Designing a minibinder against tubulin-specific chaperone A

The target is tubulin-specific chaperone A from Tremellomycetes fungi, possibly a single domain of it. The site is a long helical surface where charged and polar side chains mix with a few hydrophobic ones.

Target sequence: MADTASSLRQLKIKTGVVSRLFKEEQTYRTEAADQEKVLAKLRDSGADGADIRNAERVLKDSEQMIPRTQKSLQEARDGLKDLVDALGTEDSINATDEYKAAVAILDKVGQA

Starting binder, 94 residues in three helices: SDIDNISQLELIAIIDAQLKRANKEMKEARDLGRQKMGAILREYRRFLQARLKAVENMGDDDPEGIREVYRQVEEGHEEYAEALREEIERAARQ

Predicted structure:
């Protein structure tokens, strides 16, 4: 049997990675929406062209992070799924809170 | 526990808390129209995310690697704090 403590630590870490990336995607979506409002206000007030171009760059940066985060999330999801599949027949692990949390986060993000 | 005994999970939690604070400060900067402060915070967040990924990929049998990342995080926090202080002073002169 592989080291149970090491397996539980890996489950906890990889679960946390998936959970974090899922939240980060929402953060970038919110930032892009907020930045669109900033940009609109700058345009409406006749702000300097340099300020408008900088605000557009920031918006584009936030928008570009959404698909990059989705890709990282898919990679993290795949890694966690591989670990869950490998440990699914280990009785000392498959009933633990760590294992159940990993399965739960995979279900949550798999619906996206 | 002290720096020499920091665990992988403890370091992950430290970086995670700093990321949450950076995201909150970025929102505050956007709400106040502080675009240059936002840029500094965006770079700091990118730095923290890279450090977090490094720690997440380490095993328990690399305690020197974990301590090195912790030193980098502490140094990065000091550099970020100085950059923000300088921007606050610059903006106040305008």

Every structure and outcome here is a computed estimate, not a laboratory measurement.

At one end of the starting interface, binder Q8, L9 and I12 gather around target I13, with binder E56 and D60 pairing with target R20 and R9 nearby. In the middle, binder R30, R45 and Q49 meet target E24, Y28, E31 and D34. At the far end, binder Q35 hydrogen-bonds to target N54. Mutations are always in the binder, and each variant is built on and compared with the running best, initially this design.

Variant N23Q/E56H behaves as a much poorer binder in the prediction. Binder Q23 gains a hydrogen bond to target E31. However, H56 trades the glutamate's salt bridge with target R20 for a hydrogen bond and loses contact with target I13. A mostly neutral histidine is plausibly a weaker partner for arginine, though the two mutations cannot be judged separately.

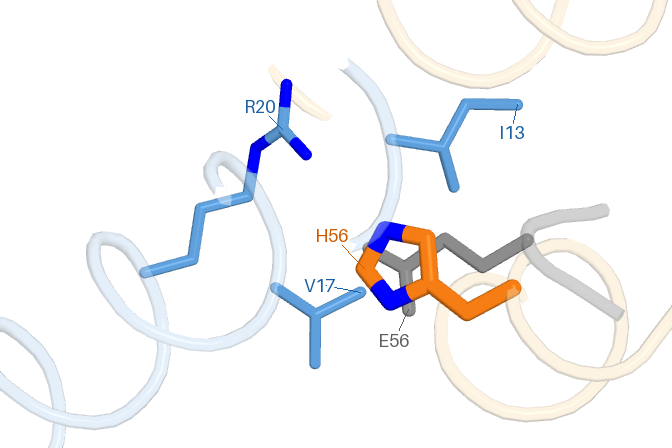
E56H beside target I13, V17 and R20, with the old side chain gray, the new one orange and target residues blue. Dashes in these pictures mark polar contacts in a single prediction; the text counts only contacts that most of the models share.

For L9K/I12F, the computed verdict is a large loss. Binder L9 lay against target R9, K12 and I13, and binder I12 against I13, but the variant has no reliable placement. Lysine would bring positive charge to an already positive patch, and phenylalanine may be too bulky.

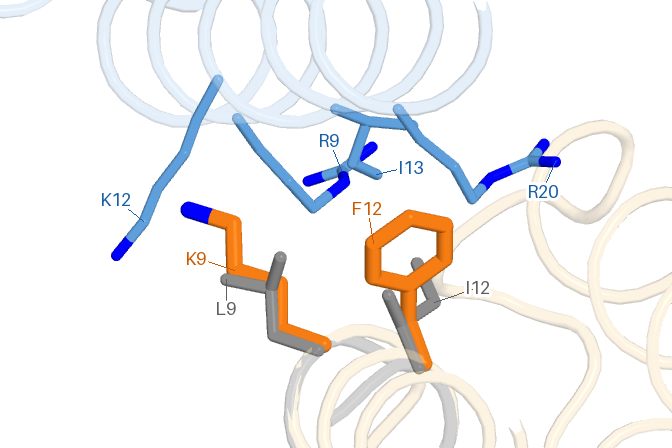
L9K/I12F overlaid on the earlier pose, with target R9, K12, I13 and R20.

With Q8W/R30K included, the binder is expected to fall far short of the running best. Binder W8 keeps contact with target I13 and adds Q10. Binder R30 formed salt bridges with target E31 and D34, whereas K30 only grazes them. Lysine preserves the charge but lacks arginine's reach and broad guanidinium group, which may matter here.

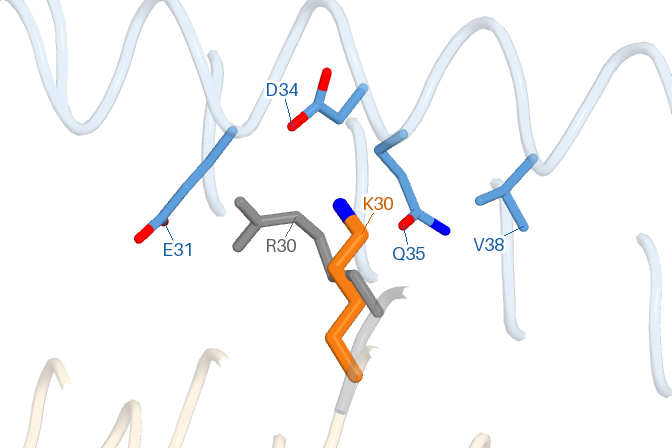
R30K with target E31, D34, Q35 and V38.

Q35N/E56Q appears to impair modelled binding. The shorter binder N35 loses the hydrogen bond to target N54, and neutral Q56 gives up both the salt bridge to target R20 and the packing on I13 and V17. Binder L9 and D60 also stop packing against target R9, suggesting a wider loosening.

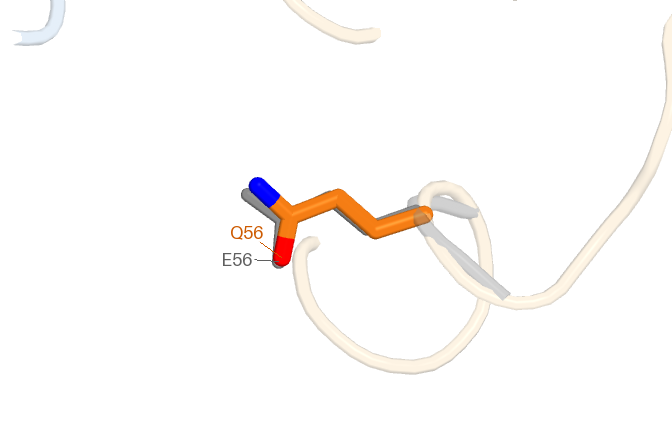
E56Q, with the old binder overlaid on the new pose and no target residue near enough to draw.

Variant Q8N/R45L is predicted to be a badly compromised binder, and its position on the target is uncertain. Binder Q8 touched target I13, while binder R45 rested on target Y28 and paired with E31. Leucine cannot form that salt bridge, a likely cost, although shortening position 8 may contribute.

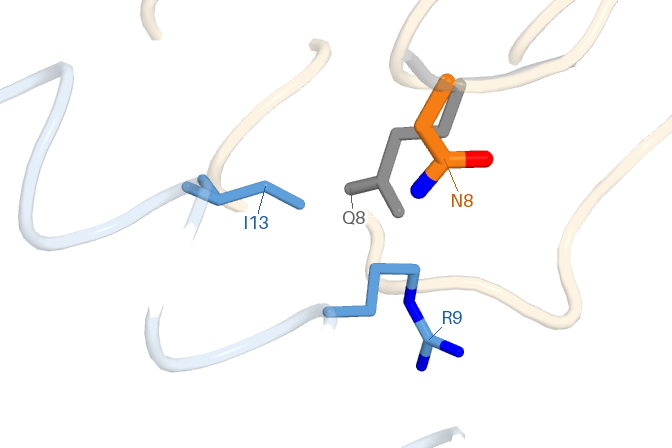
Q8N overlaid on the earlier pose, with target R9 and I13.

For M26L/Q49E, the computed verdict is neutral. Binder M26 only brushed target E31, and L26 has no lasting contact. Binder Q49 hydrogen-bonded to target E24 and Y28. E49 keeps the bond to Y28 but puts a negative charge near E24, which the model seems to tolerate.

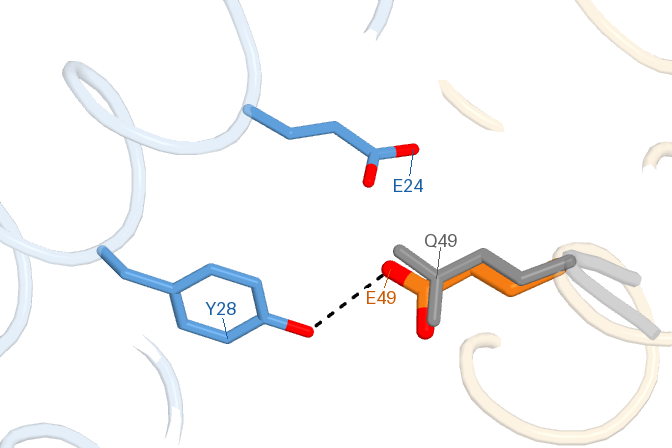
Q49E with target E24 and Y28.

Carrying Q8K/L9G, the binder is expected to underperform the running best by a wide margin. It adopts a different pose, in which binder K8 has no stable partner and G9 lies loosely near target N54, far from I13. Glycine removes the leucine's packing surface and tends to destabilize helices, so this end may have lost its anchor.

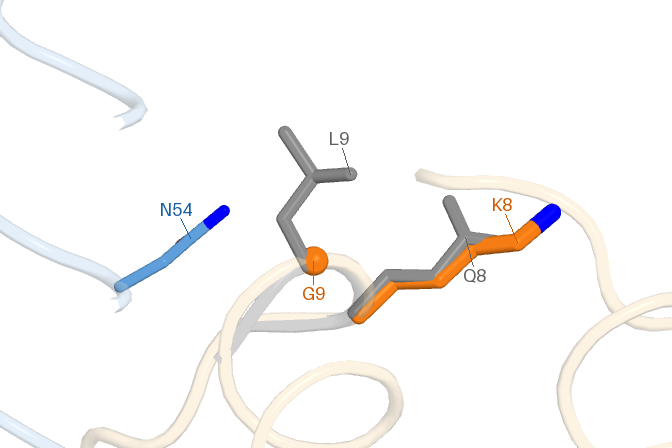
Q8K/L9G near target N54, with the old binder overlaid on the new pose.

M37L/A39N appears to improve predicted binding. Binder position 37 has no consistent target contact before or after. Where A39 had none either, N39 hydrogen-bonds to target N54. Binder Q35 adds packing on that residue and a bond to the backbone of target D51, and binder R30 reaches target V38. A richer polar network probably helps, though an indirect effect of L37 is possible. This becomes the running best.

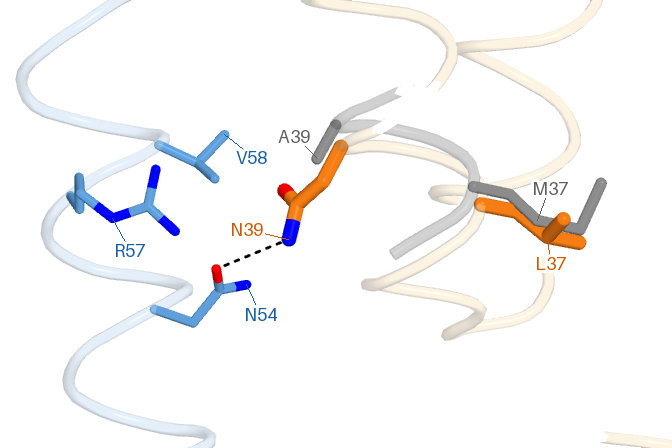
M37L/A39N with target N54, R57 and V58.

Variant R30K/Q49N behaves as a far weaker binder in the model. Binder K30 keeps the salt bridge to target D34 but loses V38. The shorter binder N49 no longer hydrogen-bonds to target Y28, and binder Q35 loses its bonds to the target backbone. Both mutations preserve chemical character, so reach may be what is missing.

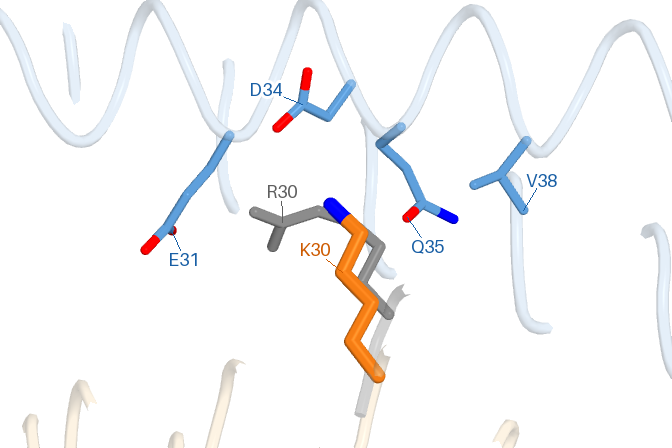
R30K with target E31, D34, Q35 and V38.

For N39H/R45L, the computed verdict is a heavy loss, and no dependable pose emerges. The mutations replace the binder asparagine that bonded to target N54 and the arginine that engaged target Y28 and E31. This second setback involving R45L points toward the arginine without isolating it.

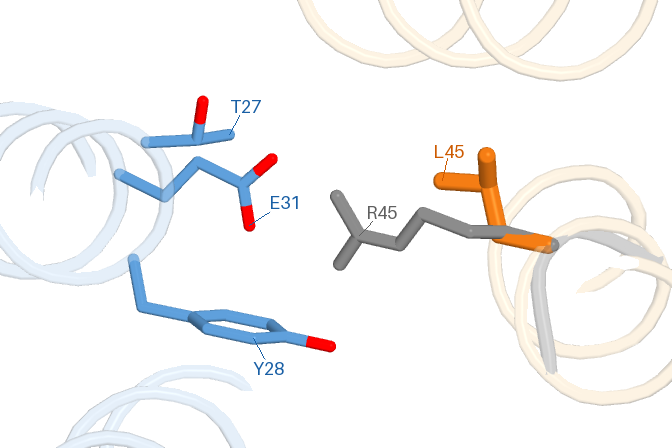
R45L overlaid on the earlier pose, with target T27, Y28 and E31.

With N39L/E56D in place, the binder is expected to track the running best closely. Binder L39 exchanges a hydrogen bond for packing against target N54, R57 and V58. Binder Q35 loses its bonds in that region, while binder R42 gains a salt bridge to target E31. Binder D56 retains both the contact with target V17 and the salt bridge to R20. Alongside the histidine and glutamine results, this suggests that charge matters more than length at position 56.

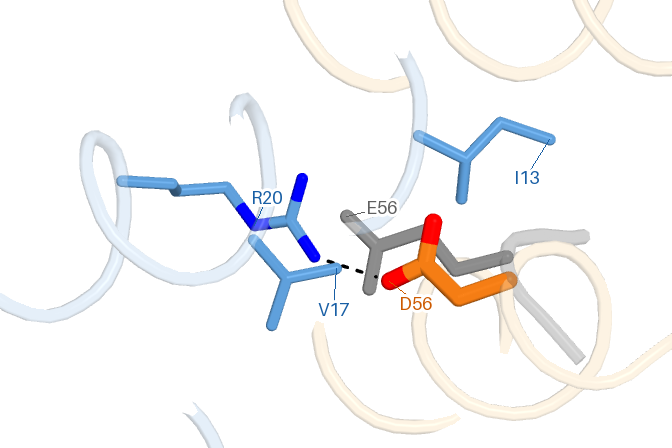
E56D with target I13, V17 and R20.

K27Y/R45M appears to impair predicted binding severely. Binder K27 had no regular partner, and Y27 merely skims the target around E31. M45 loses the arginine's contacts with target Y28 and E31. Binder R30 and R42 now pair with E31, but R30 abandons target D34 and V38, so other arginines seem unable to substitute for R45.

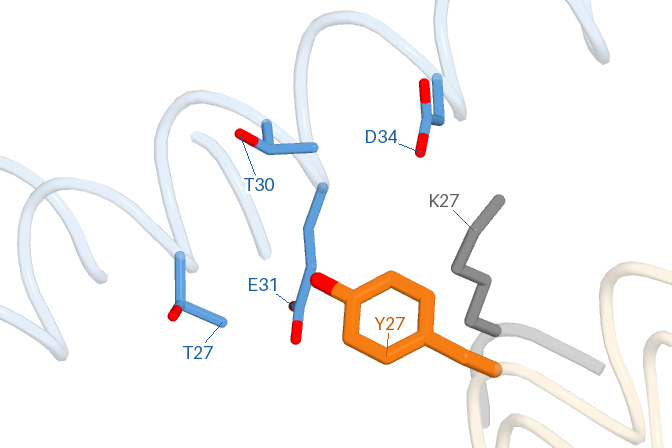
K27Y with target T27, T30, E31 and D34.

Variant M26I/D60E is predicted to be an improved binder. Binder I26 grazes target E31 as methionine did, and E60, in a loop, keeps the aspartate's packing and salt bridge with target R9. Elsewhere, binder R30 and Q49 gain hydrogen bonds to target Q35 and E24 respectively, while binder R30 and R42 lose salt bridges to target D34 and D61. These contacts do not clearly explain the gain. Both mutations join the running best.

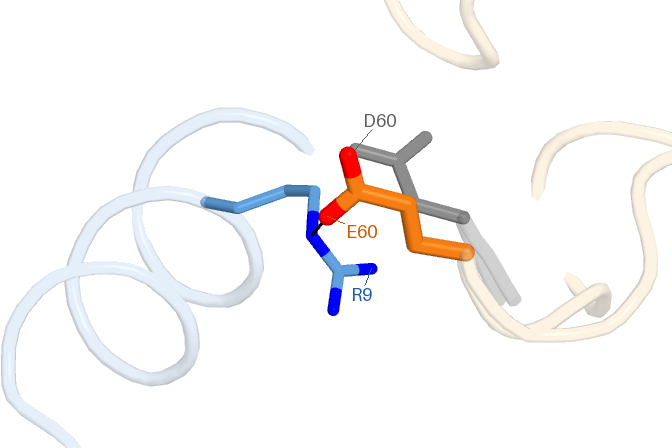
D60E with target R9.

For I12R/L52R, the computed verdict is a large loss, with no trustworthy placement. Binder I12 covered target I13, and binder L52 lay along target R20. Two new arginines would disrupt that nonpolar packing and probably be repelled by the positive surroundings.

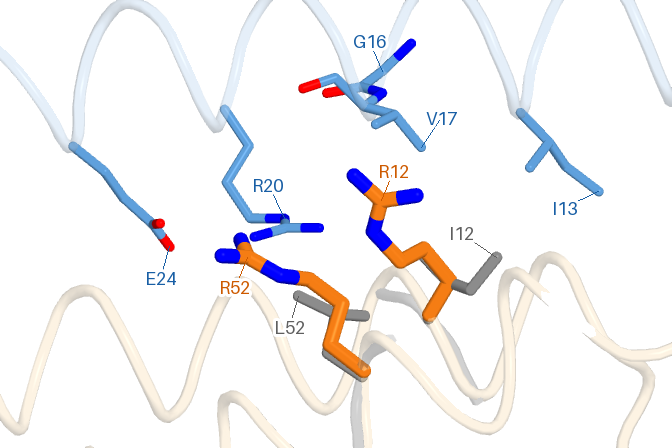
I12R/L52R overlaid on the earlier pose, with target I13, G16, V17, R20 and E24.

With V69T/V73A included, the binder is expected to roughly match the running best. Both positions lie in the binder's third helix, without sustained target contact before or after. Binder E60 loses its packing on target R9 at no evident cost.

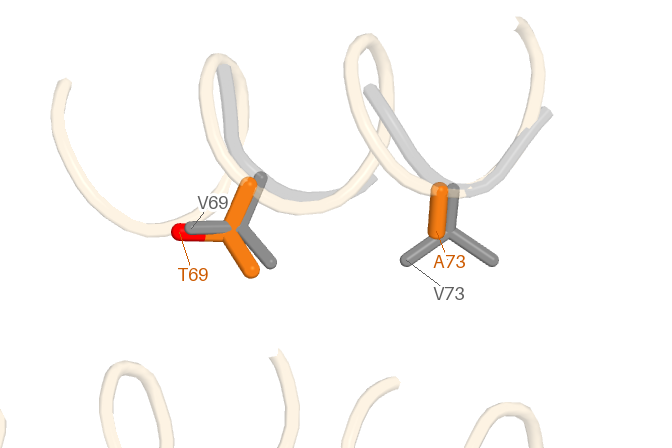
V69T/V73A, with no target residue near enough to draw.

M58A/L84I appears to have little effect on predicted binding. Binder position 58 sits in a loop and position 84 in the third helix, and neither engages the target with its old or new side chain. A new hydrogen bond from binder E60 to target S6 brings no clear benefit.

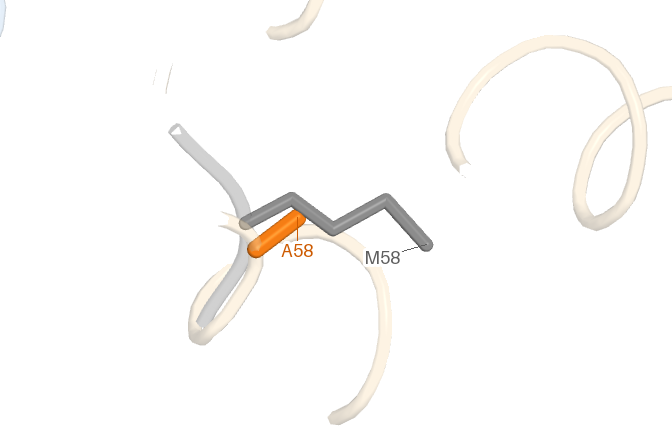
M58A, with no target residue near enough to draw.

The best design overall carries M26I/M37L/A39N/D60E. It is predicted to bind better than the starting design, and its interface is modelled with confidence.

Final sequence: SDIDNISQLELIAIIDAQLKRANKEIKEARDLGRQKLGNILREYRRFLQARLKAVENMGEDDPEGIREVYRQVEEGHEEYAEALREEIERAARQ

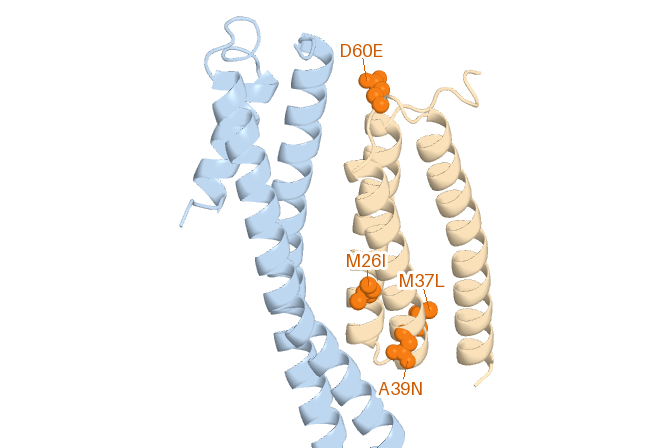
The final complex, with the target pale blue, the binder pale orange and side chains that differ from the start as orange spheres.

Because mutations came in pairs, the preference at any one position is an inference. Around target I13 and R20, the predictions favor aliphatic side chains at binder positions 9, 12 and 52, with glutamine retained at 8 and acids at 56 and 60 facing target R20 and R9. In the middle, they favor arginines at binder positions 30 and 45 against target E31, D34 and Y28, and glutamine or glutamate at 49, long enough to bond to Y28. Near target N54, they favor binder Q35 with asparagine at 39, where leucine also seems tolerated. They disfavor positive charge or glycine in the hydrophobic patch, a neutral residue at 56, a hydrophobic replacement for R45, and shorter look-alikes at 30, 35 and 49.